Designing a minibinder against a DUF5655 domain-containing protein

Our target was a DUF5655 domain-containing protein, with this sequence: MDQEKLDLFFAKKPQLKSLFLTLDGMLRQRYGSLFFKVQKSQISFCDPRPFCWVWLPIRDGIKGRPEEYLVVSFGLDHEIRHSRLIEAVEPYPGRWTHHTIVSKETELDEELMGWILEAHEWMVNK

The binder started from this sequence: MKTKEEIIKEIKDFYKKKVGRIPENIEALKKLDLEDLEDVRDDLMMNFGPENRERFEALLEELAKQ

A model of the two together, with the target as the first chain:
């Protein structure tokens, strides 16, 4: 684990680091070989290919969003329509990337985990 | 094995295809090492949409200040 890169990634919003580590811990309980990679603009969860991404909003004060949050992204072979999703895009035919936000640990719930596990399953089976 | 310039060309071609233009500060990507460029390319192409584009453009602005 590159602790220095992780600390720099969350430097402006350090309380979001603990929320990220909670998500990491929940995913590790299910996938023993899972790791994350801190990149310039996001953190990718890999097993061993990436299937879930975490990033910070570049703007504050967006109407209807919490003051501080993680964006959690995952890809599926189909579109999910759900009020928690702030965006669903199809960068390629048959790939749907979804974005949702997490501002507190109670939002790391069975619904979100279910979507991430489905994305993991799709990544494995491709 | 691709060079940095080949990866930057892939990024430019993809962004132009999706957006219709190339960002004026695109050459700031040359400041990234090869691994970071590969990560940026993969994210841009795999996850492209309004949020991803905005993050990419913000990265370019930050790199251009360095």

Every structure and outcome here was computed rather than measured, so each statement about binding is a prediction from a modelled interface.

The first variant changed alanine 58 to proline in the binder's fourth helix, where the alanine rested against the target's Ile58. Predicted binding strength seemed lower than for the starting design. The proline hardly reached that isoleucine, and contacts elsewhere were lost. Proline cannot donate a backbone hydrogen bond, so it probably disturbed the helix.

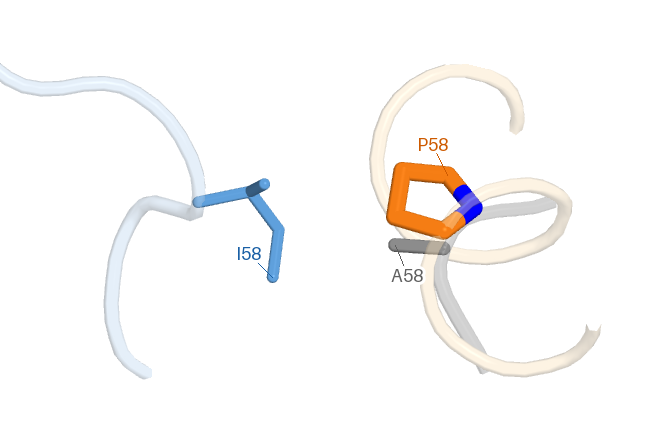
Alanine 58 to proline beside the target's Ile58, with the old side chain in gray, the new one in orange and the target in blue. In every panel, a dashed line is a polar contact in that particular model; the discussion ignores those that don't recur across predictions.

Next came asparagine 25 to lysine, at a binder loop position with no lasting target contact. When this mutation was introduced, predicted binding improved, making this the best design so far. The lysine made no lasting contact either. Elsewhere, the binder's Met46 gained packing on the target's Pro50, and other contacts shifted, but none clearly explained the gain.

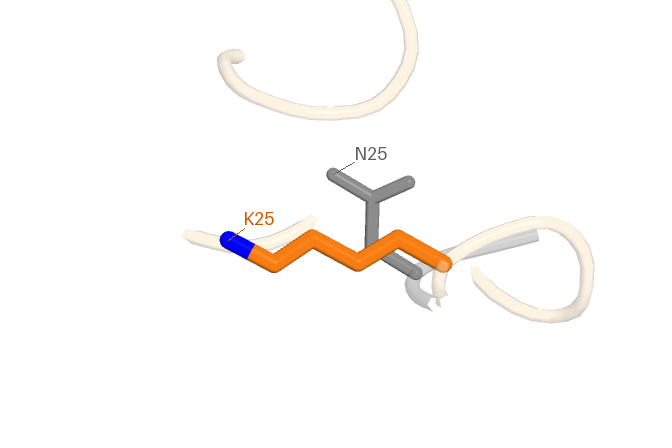
Asparagine 25 to lysine, with no target residue near enough to show.

The third variant combined asparagine 47 to glutamate with glutamate 54 to serine. In the binder's third helix, Asn47 hydrogen-bonded to the target's Arg95 and Thr97; in the fourth, Glu54 touched the target's Ile58 and formed a salt bridge with its Arg59. Introducing the pair sharply lowered predicted affinity. The binder could not be placed reliably, so contacts offered no explanation.

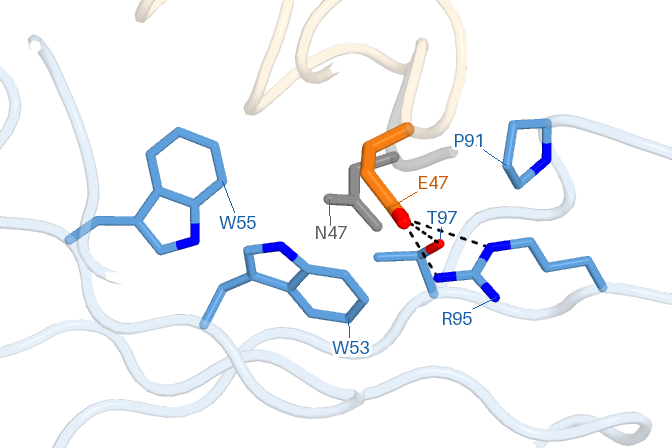
Asparagine 47 to glutamate, with the target's Trp53, Trp55, Pro91, Arg95 and Thr97.

Asparagine 47 to glutamate was then tried alone, again replacing the partner of the target's Arg95 and Thr97. In this binder, the mutation greatly reduced predicted binding. The glutamate gave up both hydrogen bonds and found the target's Gln42 instead. An amide both donates and accepts hydrogen bonds, whereas a carboxylate only accepts, which may explain the preference.

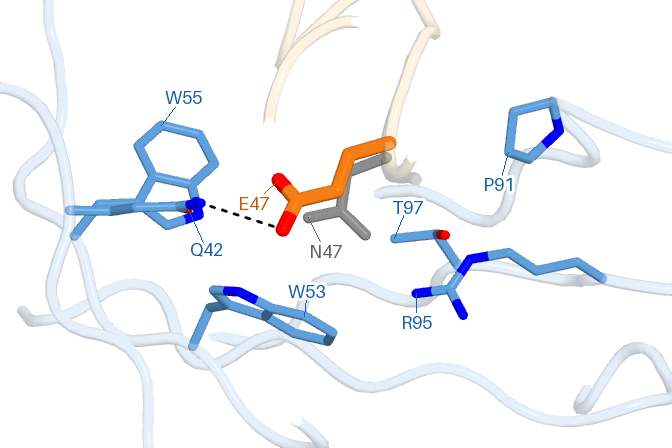
Asparagine 47 to glutamate, with target residues including Gln42, Arg95 and Thr97.

In the fourth helix, glutamate 54 to glutamine came with leucine 59 to isoleucine. The glutamate contacted the target's Ile58 and Arg59, and the leucine its Lys40. Modelled binding strength seemed far lower than for the best design so far. The glutamine only grazed the old partners, and the isoleucine moved to the target's Ser41. Losing the salt bridge plausibly hurt, though the mutations were not separated.

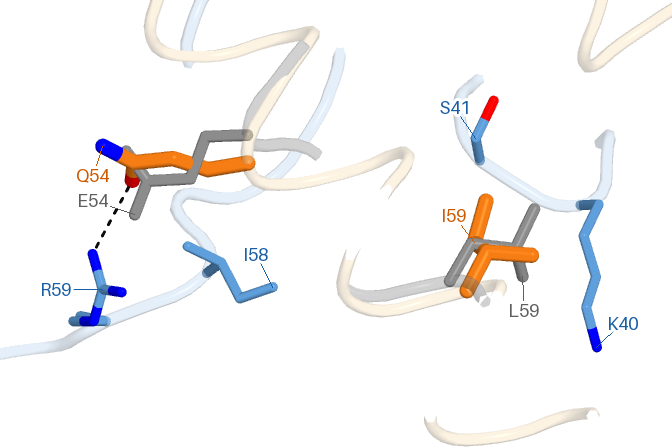
Glutamate 54 to glutamine and leucine 59 to isoleucine, with the target's Lys40, Ser41, Ile58 and Arg59.

Now consider aspartate 39 to glutamate, in the third helix. The aspartate made a salt bridge with the target's Lys37 and a hydrogen bond to its Gln39. When the mutation went in, predicted binding declined steeply. The glutamate still lay against Gln39 but made neither polar contact. The charge was unchanged, so the extra carbon probably spoiled the geometry.

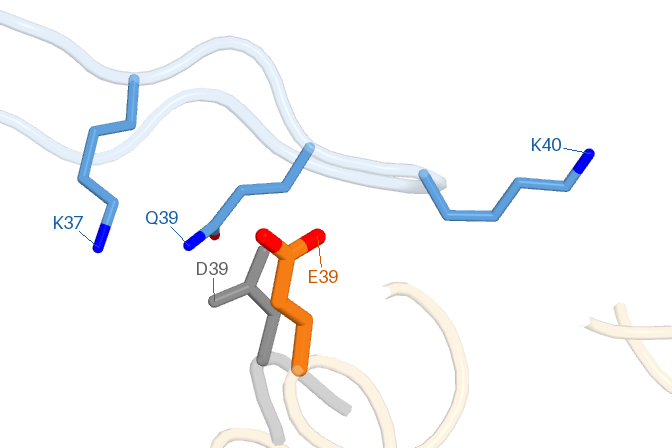
Aspartate 39 to glutamate, with the target's Lys37, Gln39 and Lys40.

Glycine 49 to valine altered the loop between the binder's third and fourth helices, where the glycine brushed the target's Glu87 and Val89. Introducing valine lowered expected affinity by a wide margin. No trustworthy bound arrangement emerged. Perhaps this turn needed glycine's small size or its unusual backbone freedom.

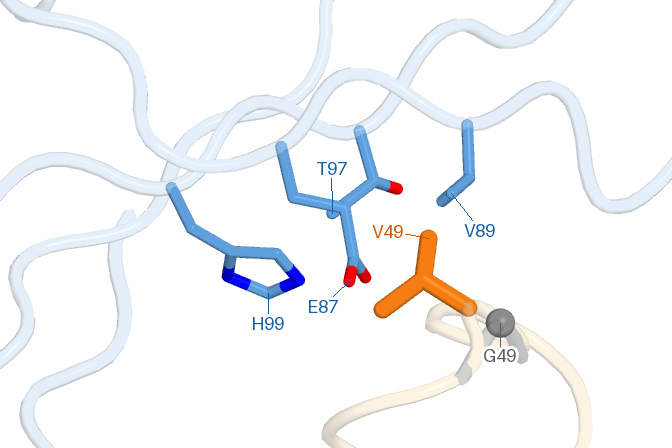
Glycine 49 to valine, overlaid on the earlier design's pose, with the target's Glu87, Val89, Thr97 and His99.

Another variant joined aspartate 36 to glutamate with proline 50 to tyrosine. The aspartate, in the third helix, scarcely reached the target's Lys40, while the proline, opening the fourth, leaned on its Glu87. In this binder, the pair reduced predicted binding. The glutamate gained a salt bridge to Lys40, and the tyrosine's backbone hydrogen-bonded to Glu87. However, the binder's Asn47 lost its bond to the target's Thr97, so the new contacts may have come at the expense of overall fit.

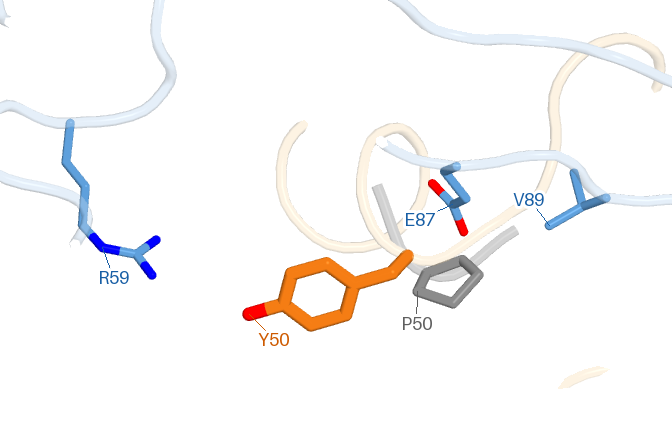
Proline 50 to tyrosine, with the target's Arg59, Glu87 and Val89.

Leucine 32 to glutamine was then paired with asparagine 47 to tyrosine. The leucine, in a loop, touched the target's Lys40, and the asparagine held its Arg95 and Thr97. Computed binding strength seemed much lower than for the best design so far. The binder's placement was too uncertain to interpret. A bulky ring could well have disrupted the asparagine's site, although the glutamine may also have contributed.

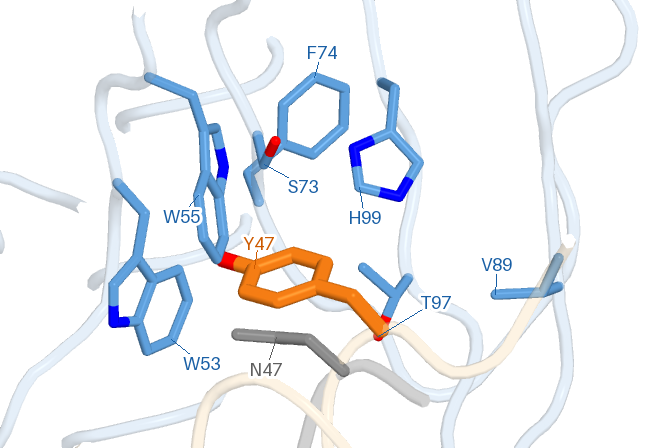
Asparagine 47 to tyrosine, with target residues including Trp53, Trp55, Thr97 and His99.

Proline 50 to arginine came alone, replacing the ring that sat against the target's Glu87. With arginine introduced, predicted binding declined. As with tyrosine, a backbone hydrogen bond to Glu87 replaced the packing, and the binder's Met46 and Glu51 lost contacts. Proline's rigidity may have helped set the start of this helix.

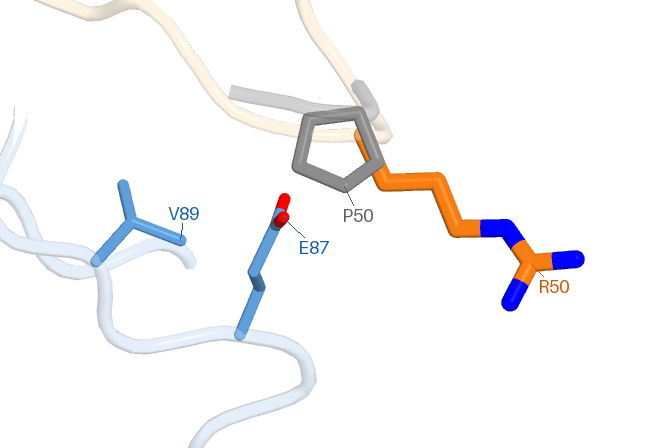
Proline 50 to arginine, with the target's Glu87 and Val89.

Back in the third helix, aspartate 43 to asparagine changed a residue lying against the target's Gln42. Introducing it raised predicted affinity, and it was carried forward alongside the binder's Lys25. The asparagine kept that packing, hydrogen-bonded to Gln42 and also touched the target's Trp55. A neutral amide probably sat more comfortably beside the aromatic ring than a charge did.

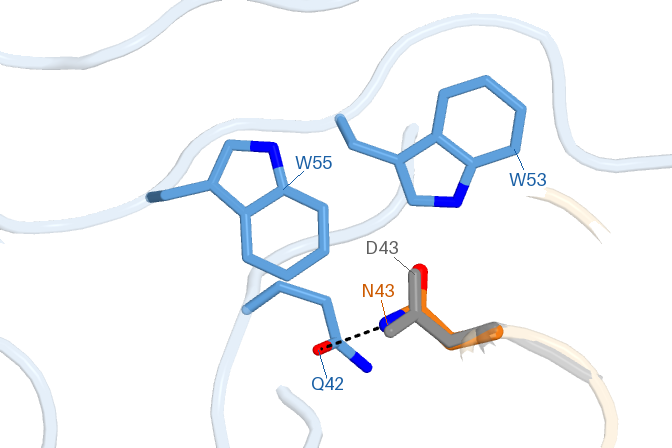
Aspartate 43 to asparagine, with the target's Gln42, Trp53 and Trp55.

Leucine 32 to phenylalanine and proline 50 to isoleucine followed, replacing residues that touched the target's Lys40 and Glu87, respectively. In this binder, they strongly reduced modelled binding. Both new residues kept those partners, but the binder's Asn47 traded its hydrogen bonds with the target's Arg95 and Thr97 for a backbone bond to the target's His99. That indirect loss may have been the cost, whichever mutation caused it.

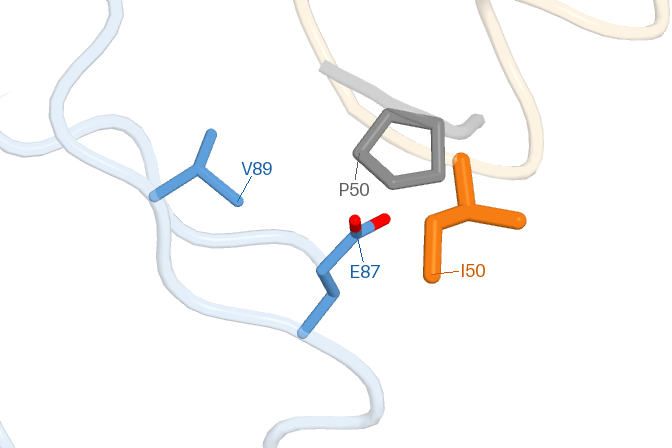
Proline 50 to isoleucine, with the target's Glu87 and Val89.

Arginine 55 to glutamate reversed a charge in the fourth helix. On the target, the arginine lay across Trp55 and Ile58, hydrogen-bonded to the backbone of Leu56 and sat near the similarly charged Arg65. Predicted binding strength seemed far lower than for the best design so far. The glutamate made new contacts, including a salt bridge to the target's Arg59, but the binder's Asp39 lost its polar links to the target's Lys37 and Gln39. Engaging one end of the site apparently loosened the other.

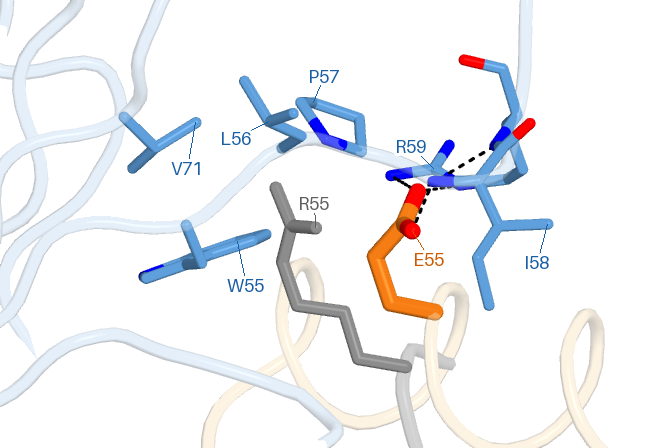
Arginine 55 to glutamate, with the target's Trp55, Leu56, Pro57, Ile58, Arg59 and Val71.

Valine 40 to isoleucine and methionine 46 to leucine both fell in the third helix. The valine had no stable target contact; the methionine touched the target's Pro50, Trp53 and Arg95, with backbone hydrogen bonds to its Arg95 and Thr97. When the pair was introduced, predicted binding improved, and both were kept. The leucine retained all but the proline contact, the isoleucine still made no stable contact, and the binder's Leu59 regained the target's Lys40. Either a less flexible side chain or better packing within the binder might have helped.

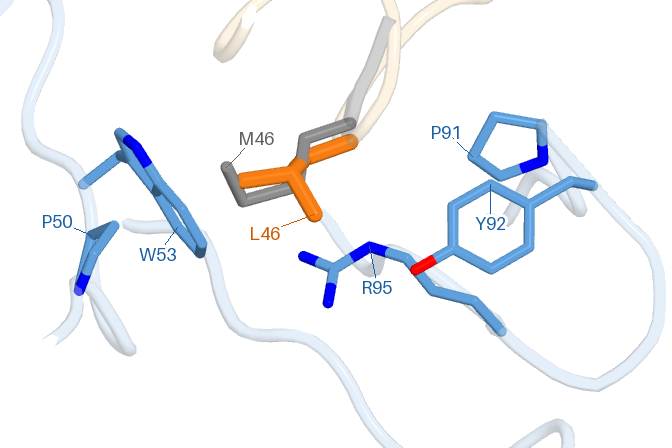
Methionine 46 to leucine, with the target's Pro50, Trp53, Pro91, Tyr92 and Arg95.

Next were phenylalanine 48 to isoleucine and glutamate 51 to glutamine. The loop phenylalanine skimmed the target's Val89 and Pro91. The glutamate, in the fourth helix, touched the target's Ile58, paired with its Arg65 and made a backbone hydrogen bond to its like-charged Glu87. Introducing both lowered expected affinity. The isoleucine remained peripheral, and the glutamine hydrogen-bonded to Glu87 but lacked the salt bridge, which may have mattered more than relieving the repulsion.

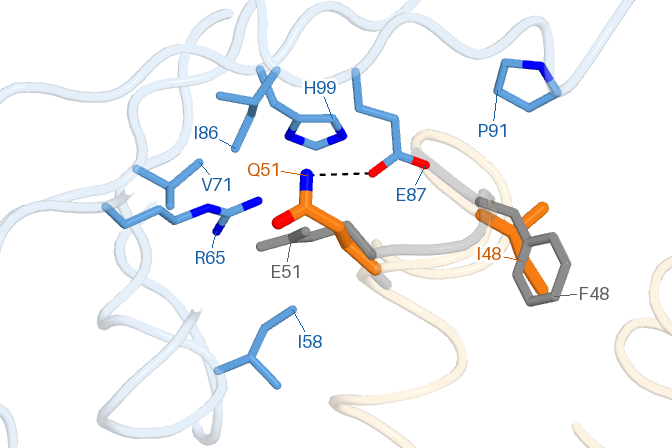
Glutamate 51 to glutamine and phenylalanine 48 to isoleucine, with target residues including Ile58, Arg65, Glu87 and Pro91.

Lysine 18 to arginine came with methionine 45 to glutamate. From the first helix, the lysine hydrogen-bonded to the backbone of the target's Pro91; from the third, the methionine grazed its Pro91 and Tyr92. In this binder, the pair did not appreciably alter predicted binding, and it was not kept. Both new residues made only glancing contact, suggesting that the lysine's bond contributed little.

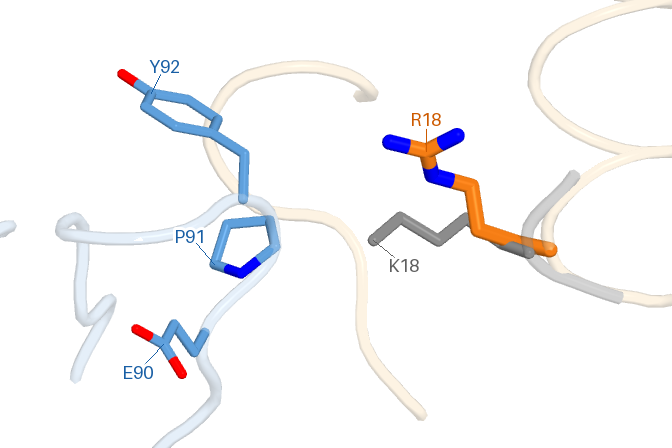
Lysine 18 to arginine, with the target's Glu90, Pro91 and Tyr92.

Aspartate 39 to leucine accompanied proline 50 to threonine. The aspartate held the target's Lys37 and Gln39, and the proline met its Glu87. Computed binding strength seemed lower than for the best design so far. The threonine hydrogen-bonded to Glu87, while the leucine merely touched Gln39, and contacts shifted elsewhere. The missing salt bridge was one likely cost, and the missing proline another.

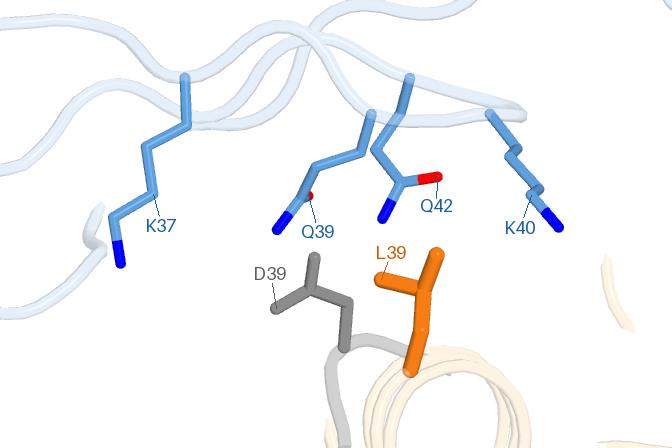
Aspartate 39 to leucine, with the target's Lys37, Gln39, Lys40 and Gln42.

Aspartate 39 to histidine replaced that same partner of the target's Lys37 and Gln39, while asparagine 52 to alanine shortened a fourth-helix residue touching its Trp55. When these were introduced, predicted binding declined. The histidine kept only the packing on Gln39, and the alanine had no lasting contact. Either loss could have contributed.

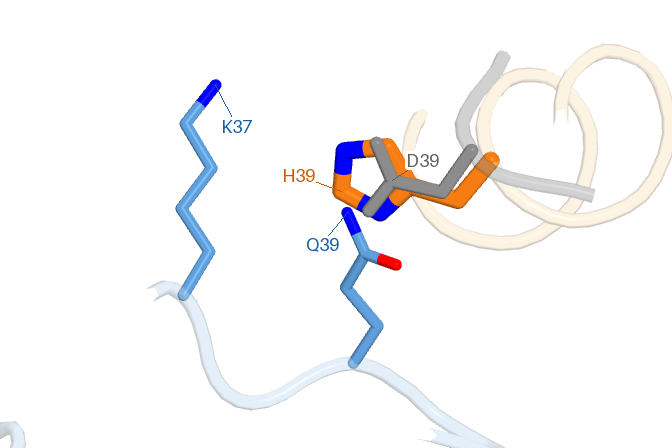
Aspartate 39 to histidine, with the target's Lys37 and Gln39.

The best design overall therefore carried asparagine 25 to lysine, valine 40 to isoleucine, aspartate 43 to asparagine and methionine 46 to leucine. It was predicted to bind far better than the starting design, with a confidently modelled interface. Its sequence was: MKTKEEIIKEIKDFYKKKVGRIPEKIEALKKLDLEDLEDIRDNLMLNFGPENRERFEALLEELAKQ

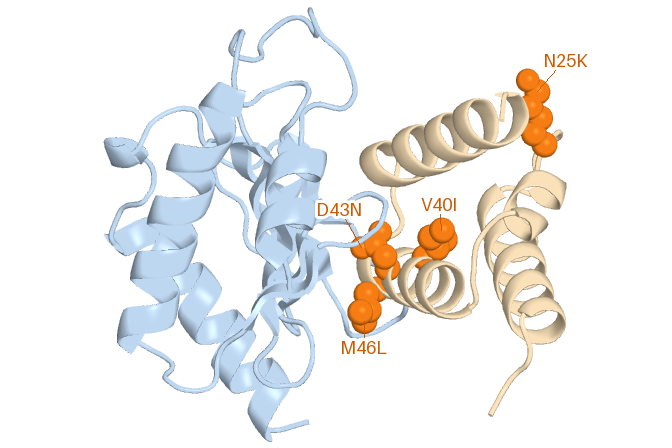
The final complex, with the target in pale blue, the binder in pale orange and the side chains that differ from the start as orange spheres.

So what did this target want? Along the binder's third helix, the predictions favored a short acid, Asp39, for the target's Lys37 and Gln39, and neutral amides, Asn43 for its Gln42 and Trp55 and Asn47 for its Arg95 and Thr97. The binder's hydrophobic Leu46 lay on the target's Trp53, although its benefit could not be separated from that of the binder's Ile40. Away from the interface, lysine was preferred to asparagine at binder position 25.

Around the fourth helix, the predictions favored keeping the binder's Gly49 and Pro50 at the turn, and its Arg55 across the target's Trp55 and Ile58. Less directly, they supported glutamates at binder positions 51 and 54, facing the target's Arg65 and Arg59. They argued against proline within that helix, against lengthening or neutralizing the binder's Asp39, and against new contacts gained at the expense of the polar bonds made by its Asp39 and Asn47.